Nanobody substitutions at the interface with a bacterial response regulator

Target, a bacterial response regulator: MKKLVLVVEDYEDTRTFLKFMIEKFGYSVIEASGPYEAIDKAAEFLPDLILMDIGMPLLDGLSVTQLIKDKNTLRPTPVIAVTAFSDIKAEALKAGCSDVLYKPVNPDRLKEVLDQYLGVATAEN

Starting nanobody, numbered sequentially along the chain: DVQLVESGGGLVQPGGSLRLSCAASESIAGIANLAWYRQGPGEQRELVAVITDNGRTFYADSVKGRFTISRDNAKNMVYLLMSNLRPEDTAVYYCNRVGYGPWGQGTQVTVSS

Predicted complex (target, then binder):
Amino acid sequence: MKKLVLVVEDYEDTRTFLKFMIEKFGYSVIEASGPYEAIDKAAEFLPDLILMDIGMPLLDGLSVTQLIKDKNTLRPTPVIAVTAFSDIKAEALKAGCSDVLYKPVNPDRLKEVLDQYLGVATAEN
Amino acid sequence: DVQLVESGGGLVQPGGSLRLSCAASESIAGIANLAWYRQGPGEQRELVAVITDNGRTFYADSVKGRFTISRDNAKNMVYLLMSNLRPEDTAVYYCNRVGYGPWGQGTQVTVSS
């Protein structure tokens, strides 16, 4: 069964890019364009990993992460913050994120993070 | 901040080739992900090809093996070489840096006999 990634990003262009790359890496994707949709889809589909765009204002994505992590079924689910801010890692980890991806998202780094947290050793890129 | 202007579209017969160009108003050397998108009649805009700042390329399955994306940082240009064109490739093609708006005018490619 393919690992399922929930991508939370309000900007359609970035969301399309992330979906495109994640599917190229062999994972399945569901999309959410806002915080309520993200919480609903996380609870409904129980993704194996969540990419959470922190966005602006920064606190909305971190607050959503805390809410998701309060749910027993989603508590072990890794949440990877996606952010343009280079000095946010400590704050993201405190909110319950497992790691941070910095914008602009590098496809190679995205693959490394997905493979690391989904526990899948892919033979090729 | 960076303006990207597409050109090179036109009418071409099936099996033909076109090279699309995208001219940037500022240096593209620091832009991590540049991409070509297309939007067919009545369709949503789809990502066609991506090129990273270190030259890695990624393609939609529908164009792999037929399209080649490249970037020339010295000339601030992004290119899409399209070969073996099909009617399904008919679309307005857009060049942009991933995650940034606004979109340019695009350039029309029409594949028809």

All structures and binding outcomes below are computed predictions, not measurements.

Round 1. Introducing Asn33Ile/Gly99Leu into the binder sharply lowered its predicted affinity. In CDR1, Asn33 had rested against target Phe17 and hydrogen-bonded to the backbone of target Val105, while Gly99 in CDR3 had grazed target Tyr11, Asp13 and Thr14. The variant could not be placed reliably on the target. Isoleucine cannot form a side-chain hydrogen bond and leucine needs far more room than glycine, so either change could have been responsible. The starting design remained the parent sequence.

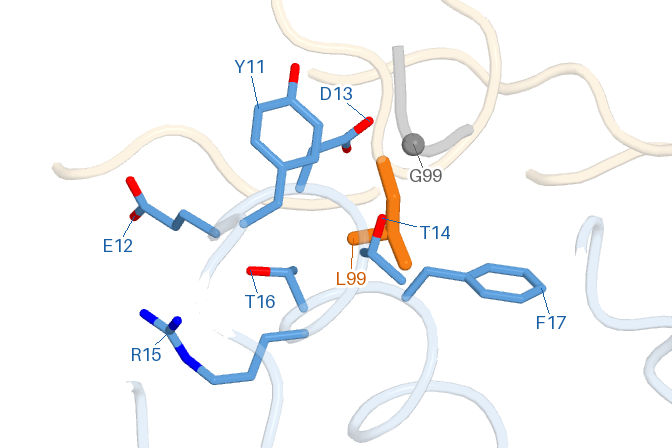
Gly99Leu overlaid on the parent pose near target Tyr11, Asp13 and Thr14, with the old side chain in gray, the new one in orange and target residues in blue. In every panel, a dashed line is a polar contact in that particular model; the text follows the consensus of the predictions, so the two can differ.

Round 2. Taken as a pair, Phe58Asn/Tyr100Ala appeared to disfavor binding in the model and was not kept. Phe58 in CDR2 had covered target Phe20, Met21 and Pro107, whereas the smaller, polar asparagine no longer reached the proline. Ala100 replaced the tyrosine's glancing contacts with a backbone hydrogen bond to target Asp13. Binder Tyr37 and Asn96 also gained bonds to that residue, while binder Gly101 lost its bond to target Tyr11. Poorer coverage of the hydrophobic patch may have outweighed the polar gains.

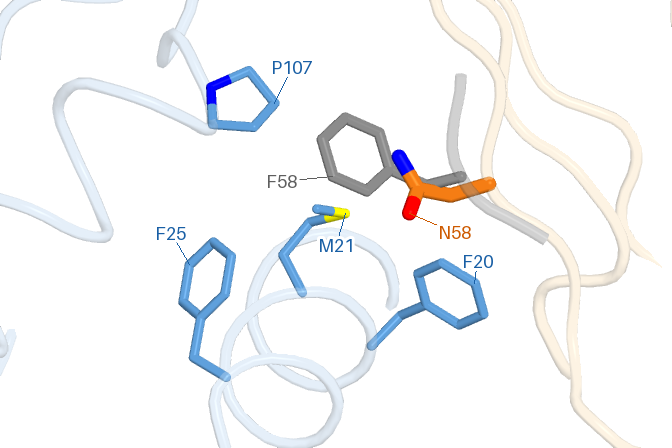
Phe58Asn beside target Phe20, Met21, Phe25 and Pro107.

Round 3. Predicted binding after Asn33Glu/Thr52Phe was greatly reduced. In the parent sequence, Thr52 in CDR2 lay against target Pro107, and Asn33 bridged target Phe17 and Val105. No dependable complex emerged for the variant. Glutamate would put a charge beside an aromatic ring while removing a hydrogen-bond donor, and phenylalanine may have been too large for the threonine's place.

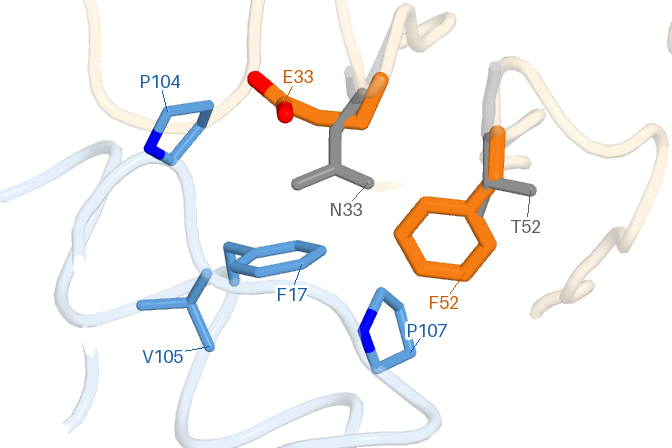
Asn33Glu/Thr52Phe overlaid on the parent pose, with target Phe17, Pro104, Val105 and Pro107.

Round 4. Introducing Gly99Tyr/Tyr100Met lowered the computed affinity substantially. Both original CDR3 residues had only brushed the target around Tyr11 and Asp13, yet replacing them left the binding mode uncertain. Such light contacts did not explain the loss, although glycine's small size or backbone freedom may have mattered to the loop.

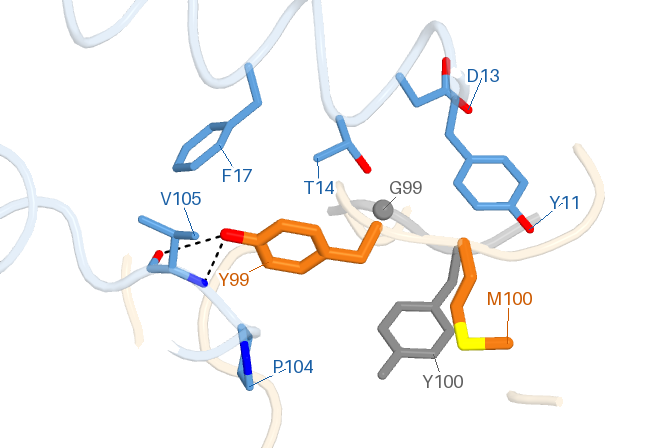
Gly99Tyr/Tyr100Met with target Tyr11, Asp13, Thr14 and Phe17.

Round 5. Together, Tyr59Phe/Gly101Leu was predicted to disfavor binding strongly. Binder Tyr59 and Gly101 had made backbone hydrogen bonds to target Lys24 and Tyr11, respectively, and the variant had no well-defined position on the target. Backbone bonds can in principle survive a substitution, so any harm from removing the hydroxyl or enlarging the glycine may have been indirect, through loop shape.

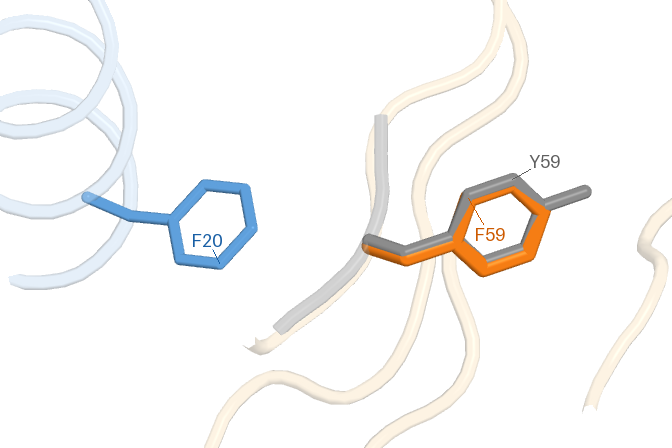
Tyr59Phe overlaid on the parent pose near target Phe20.

Round 6. Modelled binding after Asn33Leu/Asp53Asn was much weaker. Binder Asp53 had made no persistent target contact, whereas leucine at position 33 removed the amide that had bonded to target Val105. This made Asn33Leu the likelier cause, but the variant gave no trustworthy structure and the two effects could not be separated.

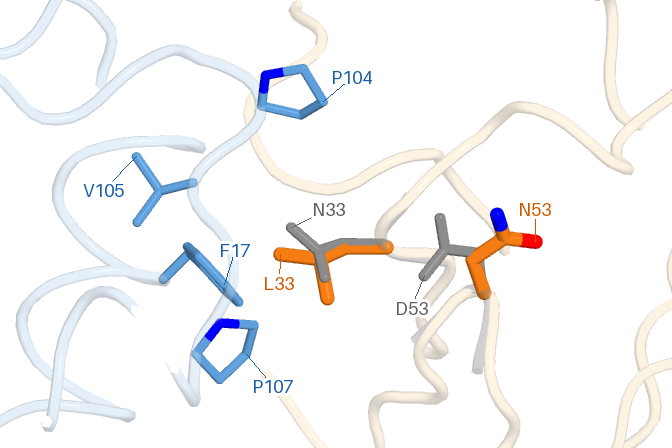
Asn33Leu/Asp53Asn overlaid on the parent pose, with target Phe17, Pro104, Val105 and Pro107.

Round 7. Introducing Tyr59Phe/Tyr100Ala markedly lowered the expected affinity. Tyr59 had engaged target Lys24 through its backbone, and Tyr100 had only skimmed the surface. The variant could not be positioned with confidence. Ala100 had been compatible with a defined complex in round 2, which cast suspicion on Phe59, although the contacts revealed no role for the missing hydroxyl.

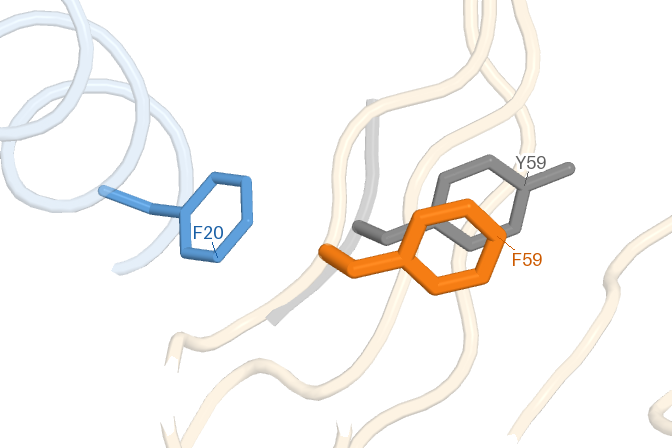
Tyr59Phe near target Phe20.

Round 8. In combination, Tyr59Arg/Val98Lys appeared to disfavor binding heavily in the model. Val98 in CDR3 had made a nonpolar contact with target Phe17, a setting probably ill suited to a charged lysine. Arginine also replaced the ring of the binder residue bonded to target Lys24. No reliable arrangement was found, and the starting design was still the parent sequence.

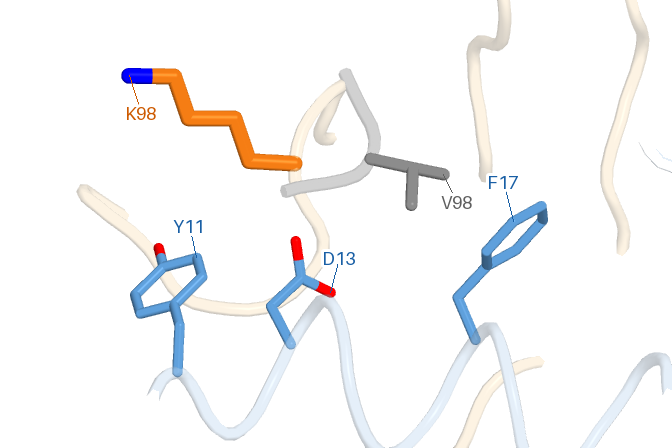
Val98Lys overlaid on the parent pose, with target Tyr11, Asp13 and Phe17.

Round 9. Predicted binding after Val50Leu/Arg97Tyr was greatly improved, and this variant became the parent sequence. Val50 in CDR2 had touched target Phe17 and Phe20, while the longer leucine engaged Phe17 alone. Tyr97, like the arginine before it, scarcely reached target Asp13. New contacts appeared in the binder's framework: Tyr37 bonded to the backbone of target Asp13 and met target Thr16, and Arg45 settled against target Glu12. Binder Gly101 lost its bond to target Tyr11. The pair may have seated the nanobody better along this helix, but neither substitution could be credited alone.

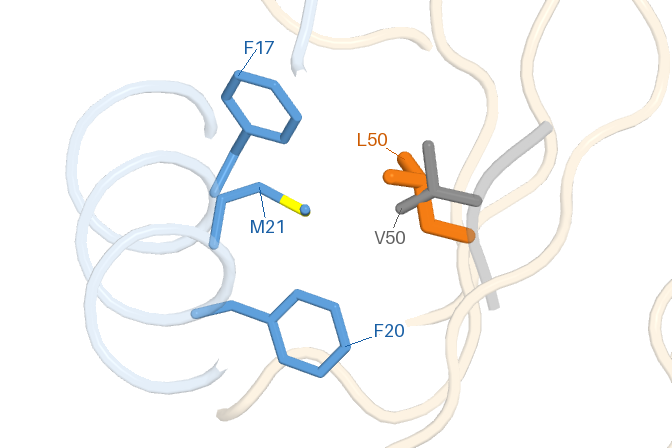
Val50Leu beside target Phe17, Phe20 and Met21.

Round 10. Introducing Leu50Val/Val98Ile into the new parent sequence lowered its predicted affinity. The restored valine regained target Phe20, and Ile98 touched target Thr14 and Phe17 just as Val98 had, but binder Tyr37 lost contact with target Thr16. Since Tyr97 was retained, the result was consistent with a contribution from Leu50, though the extra bulk at position 98 could also have been costly.

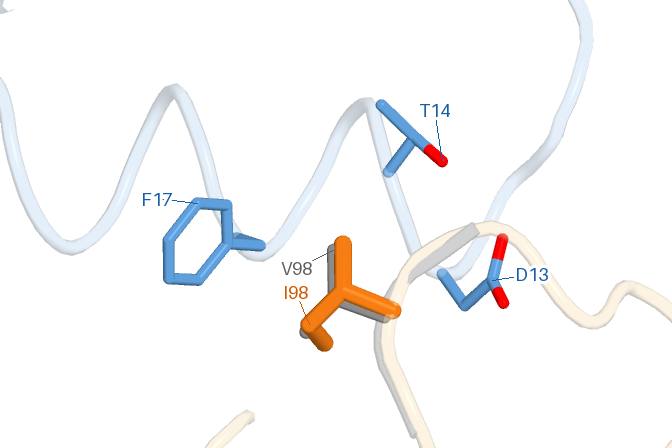
Val98Ile beside target Asp13, Thr14 and Phe17.

Round 11. Taken together, Asn33Leu/Leu50Val was computed to disfavor binding strongly. Leu33 lay against target Phe17, Pro104 and Pro107 but lacked the asparagine's hydrogen bond to target Val105. Val50 again reached target Phe20, and binder Leu47 picked up target Thr16. The drop exceeded that of round 10, which shared Leu50Val, suggesting that added nonpolar contact was a poor exchange for the hydrogen bond.

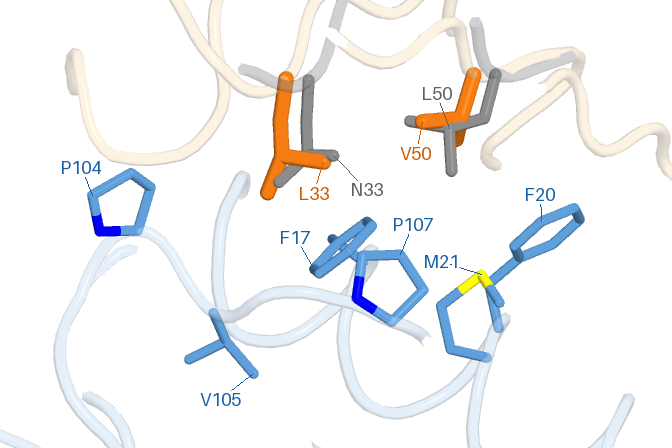
Asn33Leu/Leu50Val with target Phe17, Phe20, Pro104, Val105 and Pro107.

Round 12. Expected binding after Phe58Lys/Gly99His was severely reduced. In the parent sequence, Phe58 covered target Phe20, Met21 and Pro107, and the Gly99 backbone now bonded to target Asp13 and Thr14. The variant's placement was unresolved. Lysine would bring charge to a hydrophobic patch, and histidine may have obstructed the close approach of CDR3.

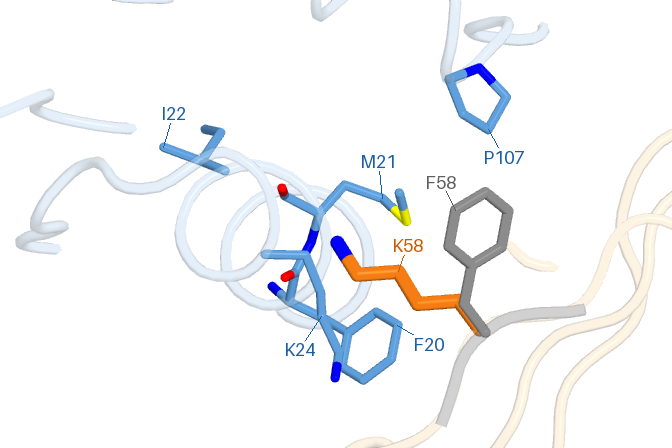
Phe58Lys overlaid on the parent pose, with target Phe20, Met21, Lys24 and Pro107.

Round 13. Introducing Phe58Tyr/Tyr100Arg raised the predicted affinity, and both substitutions were carried forward in the parent sequence. Tyr58 preserved the ring's contacts with target Phe20, Met21 and Pro107, and Arg100 kept the backbone hydrogen bond that Tyr100 had made to target Asp13. The unchanged contacts did not explain the gain. A positive charge near the target's acidic Glu12 and Asp13 may have helped, as may the added hydroxyl at binder position 58.

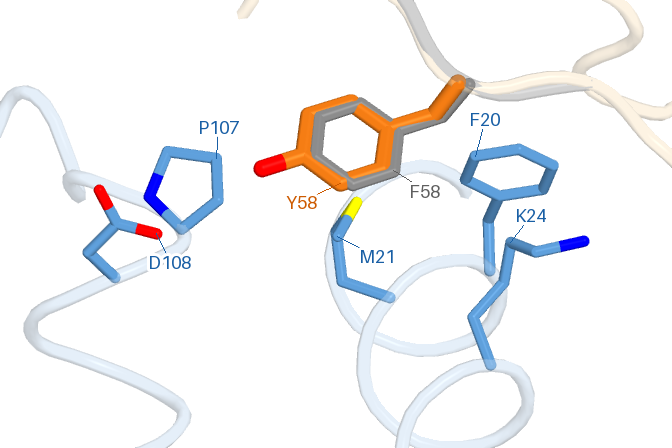
Phe58Tyr beside target Phe20, Met21, Lys24, Pro107 and Asp108.

Round 14. As a pair, Tyr59Trp/Gly99Arg appeared highly unfavorable to modelled binding. Both original residues had bonded through their backbones, Tyr59 to target Lys24 and Gly99 to target Asp13 and Thr14. No credible complex was obtained, possibly because the larger side chains disturbed these close approaches. Adding positive charge near the acidic patch was evidently not sufficient by itself.

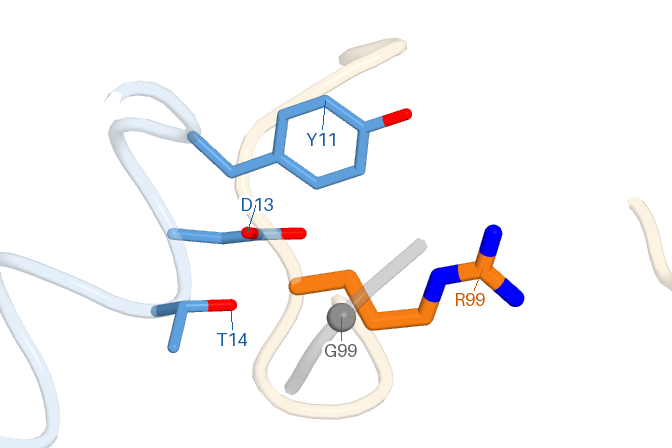
Gly99Arg overlaid on the parent pose, with target Tyr11, Asp13 and Thr14.

Round 15. Computed binding after Tyr59Gln/Gly99His was also greatly reduced. The same backbone bonds, to target Lys24, Asp13 and Thr14, were at stake, and the binding mode was again undefined. Chemically diverse replacements of Gly99 had now accompanied large losses, which suggested a need for glycine itself, although each had come with a second substitution.

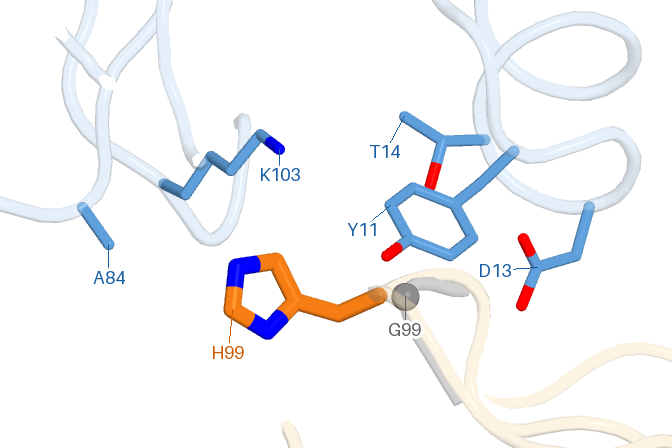
Gly99His with target Tyr11, Asp13, Thr14, Ala84 and Lys103.

Round 16. Introducing Tyr58Asn/Gly101Gln sharply lowered the expected affinity. As in round 2, Asn58 retained target Phe20 and Met21 but lost target Pro107. Gln101 preserved the backbone bond that glycine made to target Asp13 in this parent sequence. Loss of the aromatic ring was the more visible explanation, though replacing the glycine may also have strained CDR3.

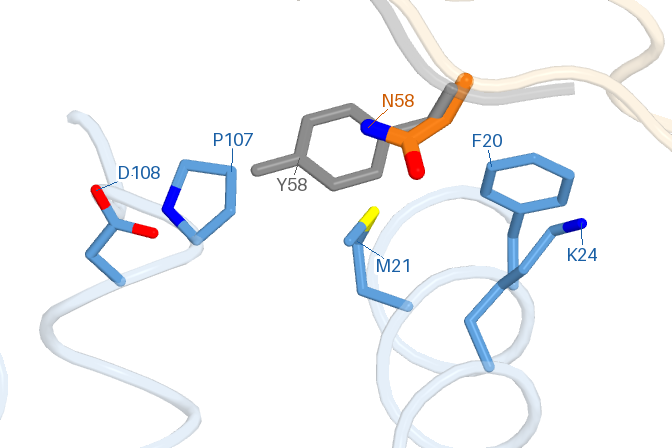
Tyr58Asn beside target Phe20, Met21 and Pro107.

Round 17. Jointly, Tyr58Arg/Arg100Lys was predicted to disfavor binding strongly. Tyr58 had spanned target Phe20, Met21 and Pro107, and Arg100 had made a backbone bond to target Asp13. The variant could not be seated reliably. Because lysine conserved the charge at position 100, the likelier cause was a charged side chain on the hydrophobic patch, echoing round 12.

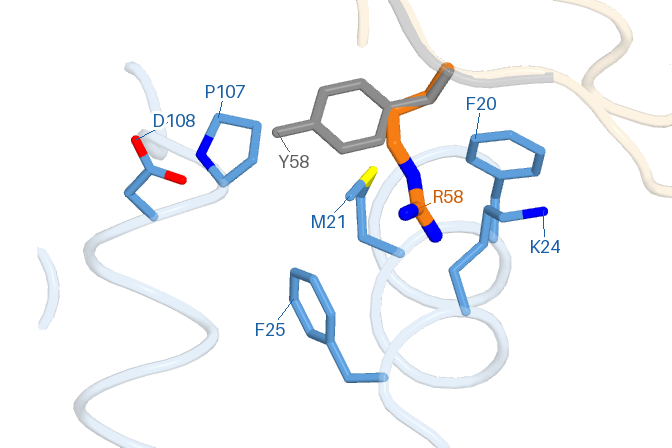
Tyr58Arg overlaid on the parent pose, with target Phe20, Met21, Lys24 and Pro107.

Round 18. Modelled binding after Asn33Ile/Arg100Lys was much weaker. Lys100 kept the backbone bond to target Asp13, and binder Leu50 gained contact with target Phe20. Ile33 touched target Phe17 and Pro107 but gave up the hydrogen bond to target Val105. Extra nonpolar contact again seemed unable to make up for that bond, although a cost from lysine was not excluded.

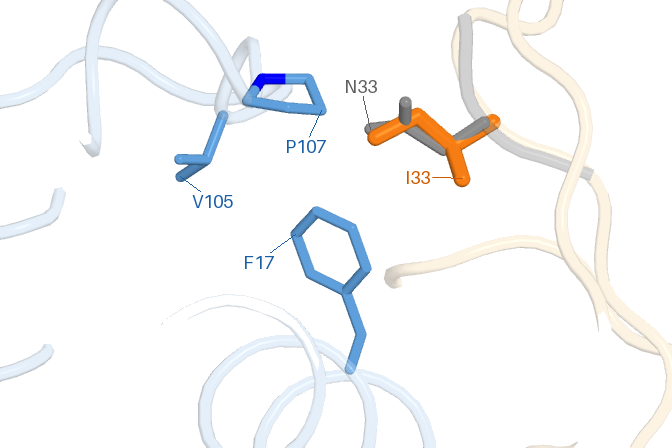
Asn33Ile beside target Phe17, Val105 and Pro107.

The best design was the parent sequence established in round 13, which carried Val50Leu/Phe58Tyr/Arg97Tyr/Tyr100Arg. Its interface was modelled with confidence, and it was predicted to bind far better than the starting nanobody.

Final sequence: DVQLVESGGGLVQPGGSLRLSCAASESIAGIANLAWYRQGPGEQRELVALITDNGRTYYADSVKGRFTISRDNAKNMVYLLMSNLRPEDTAVYYCNYVGRGPWGQGTQVTVSS

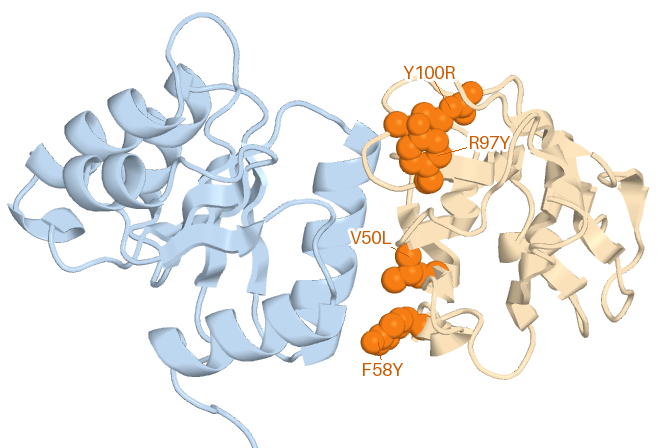
The whole final complex, with the target in pale blue, the binder in pale orange and the side chains that differ from the start as orange spheres.

The predictions favored a binder that covered the target's hydrophobic surface at Phe17, Phe20, Met21 and Pro107. On the binder, this meant an aromatic ring at position 58 and aliphatic side chains at 47, 50 and 98, with Ala32 and Thr52 against the target's prolines. They also favored asparagine at binder position 33, which could both touch target Phe17 and bond to the backbone of target Val105.

Around this core, the preferred binder kept Gly99 and Gly101 on either side of Arg100, all three bonding through their backbones to target Asp13. Framework Tyr37, Arg45 and Trp103 held the target helix at Glu12, Asp13 and Thr16, and the Tyr59 backbone bonded to target Lys24. Salt bridges joined binder Arg45, Arg56 and Asp61 to target Glu12, Asp108 and Lys24, respectively.

Because substitutions were always paired, preferences at single positions remained inferences. With that limit, the predictions argued against aliphatic or acidic residues at binder position 33, small polar or positively charged residues at 58, lysine at 98, and replacement of Tyr59, Gly99 or Gly101.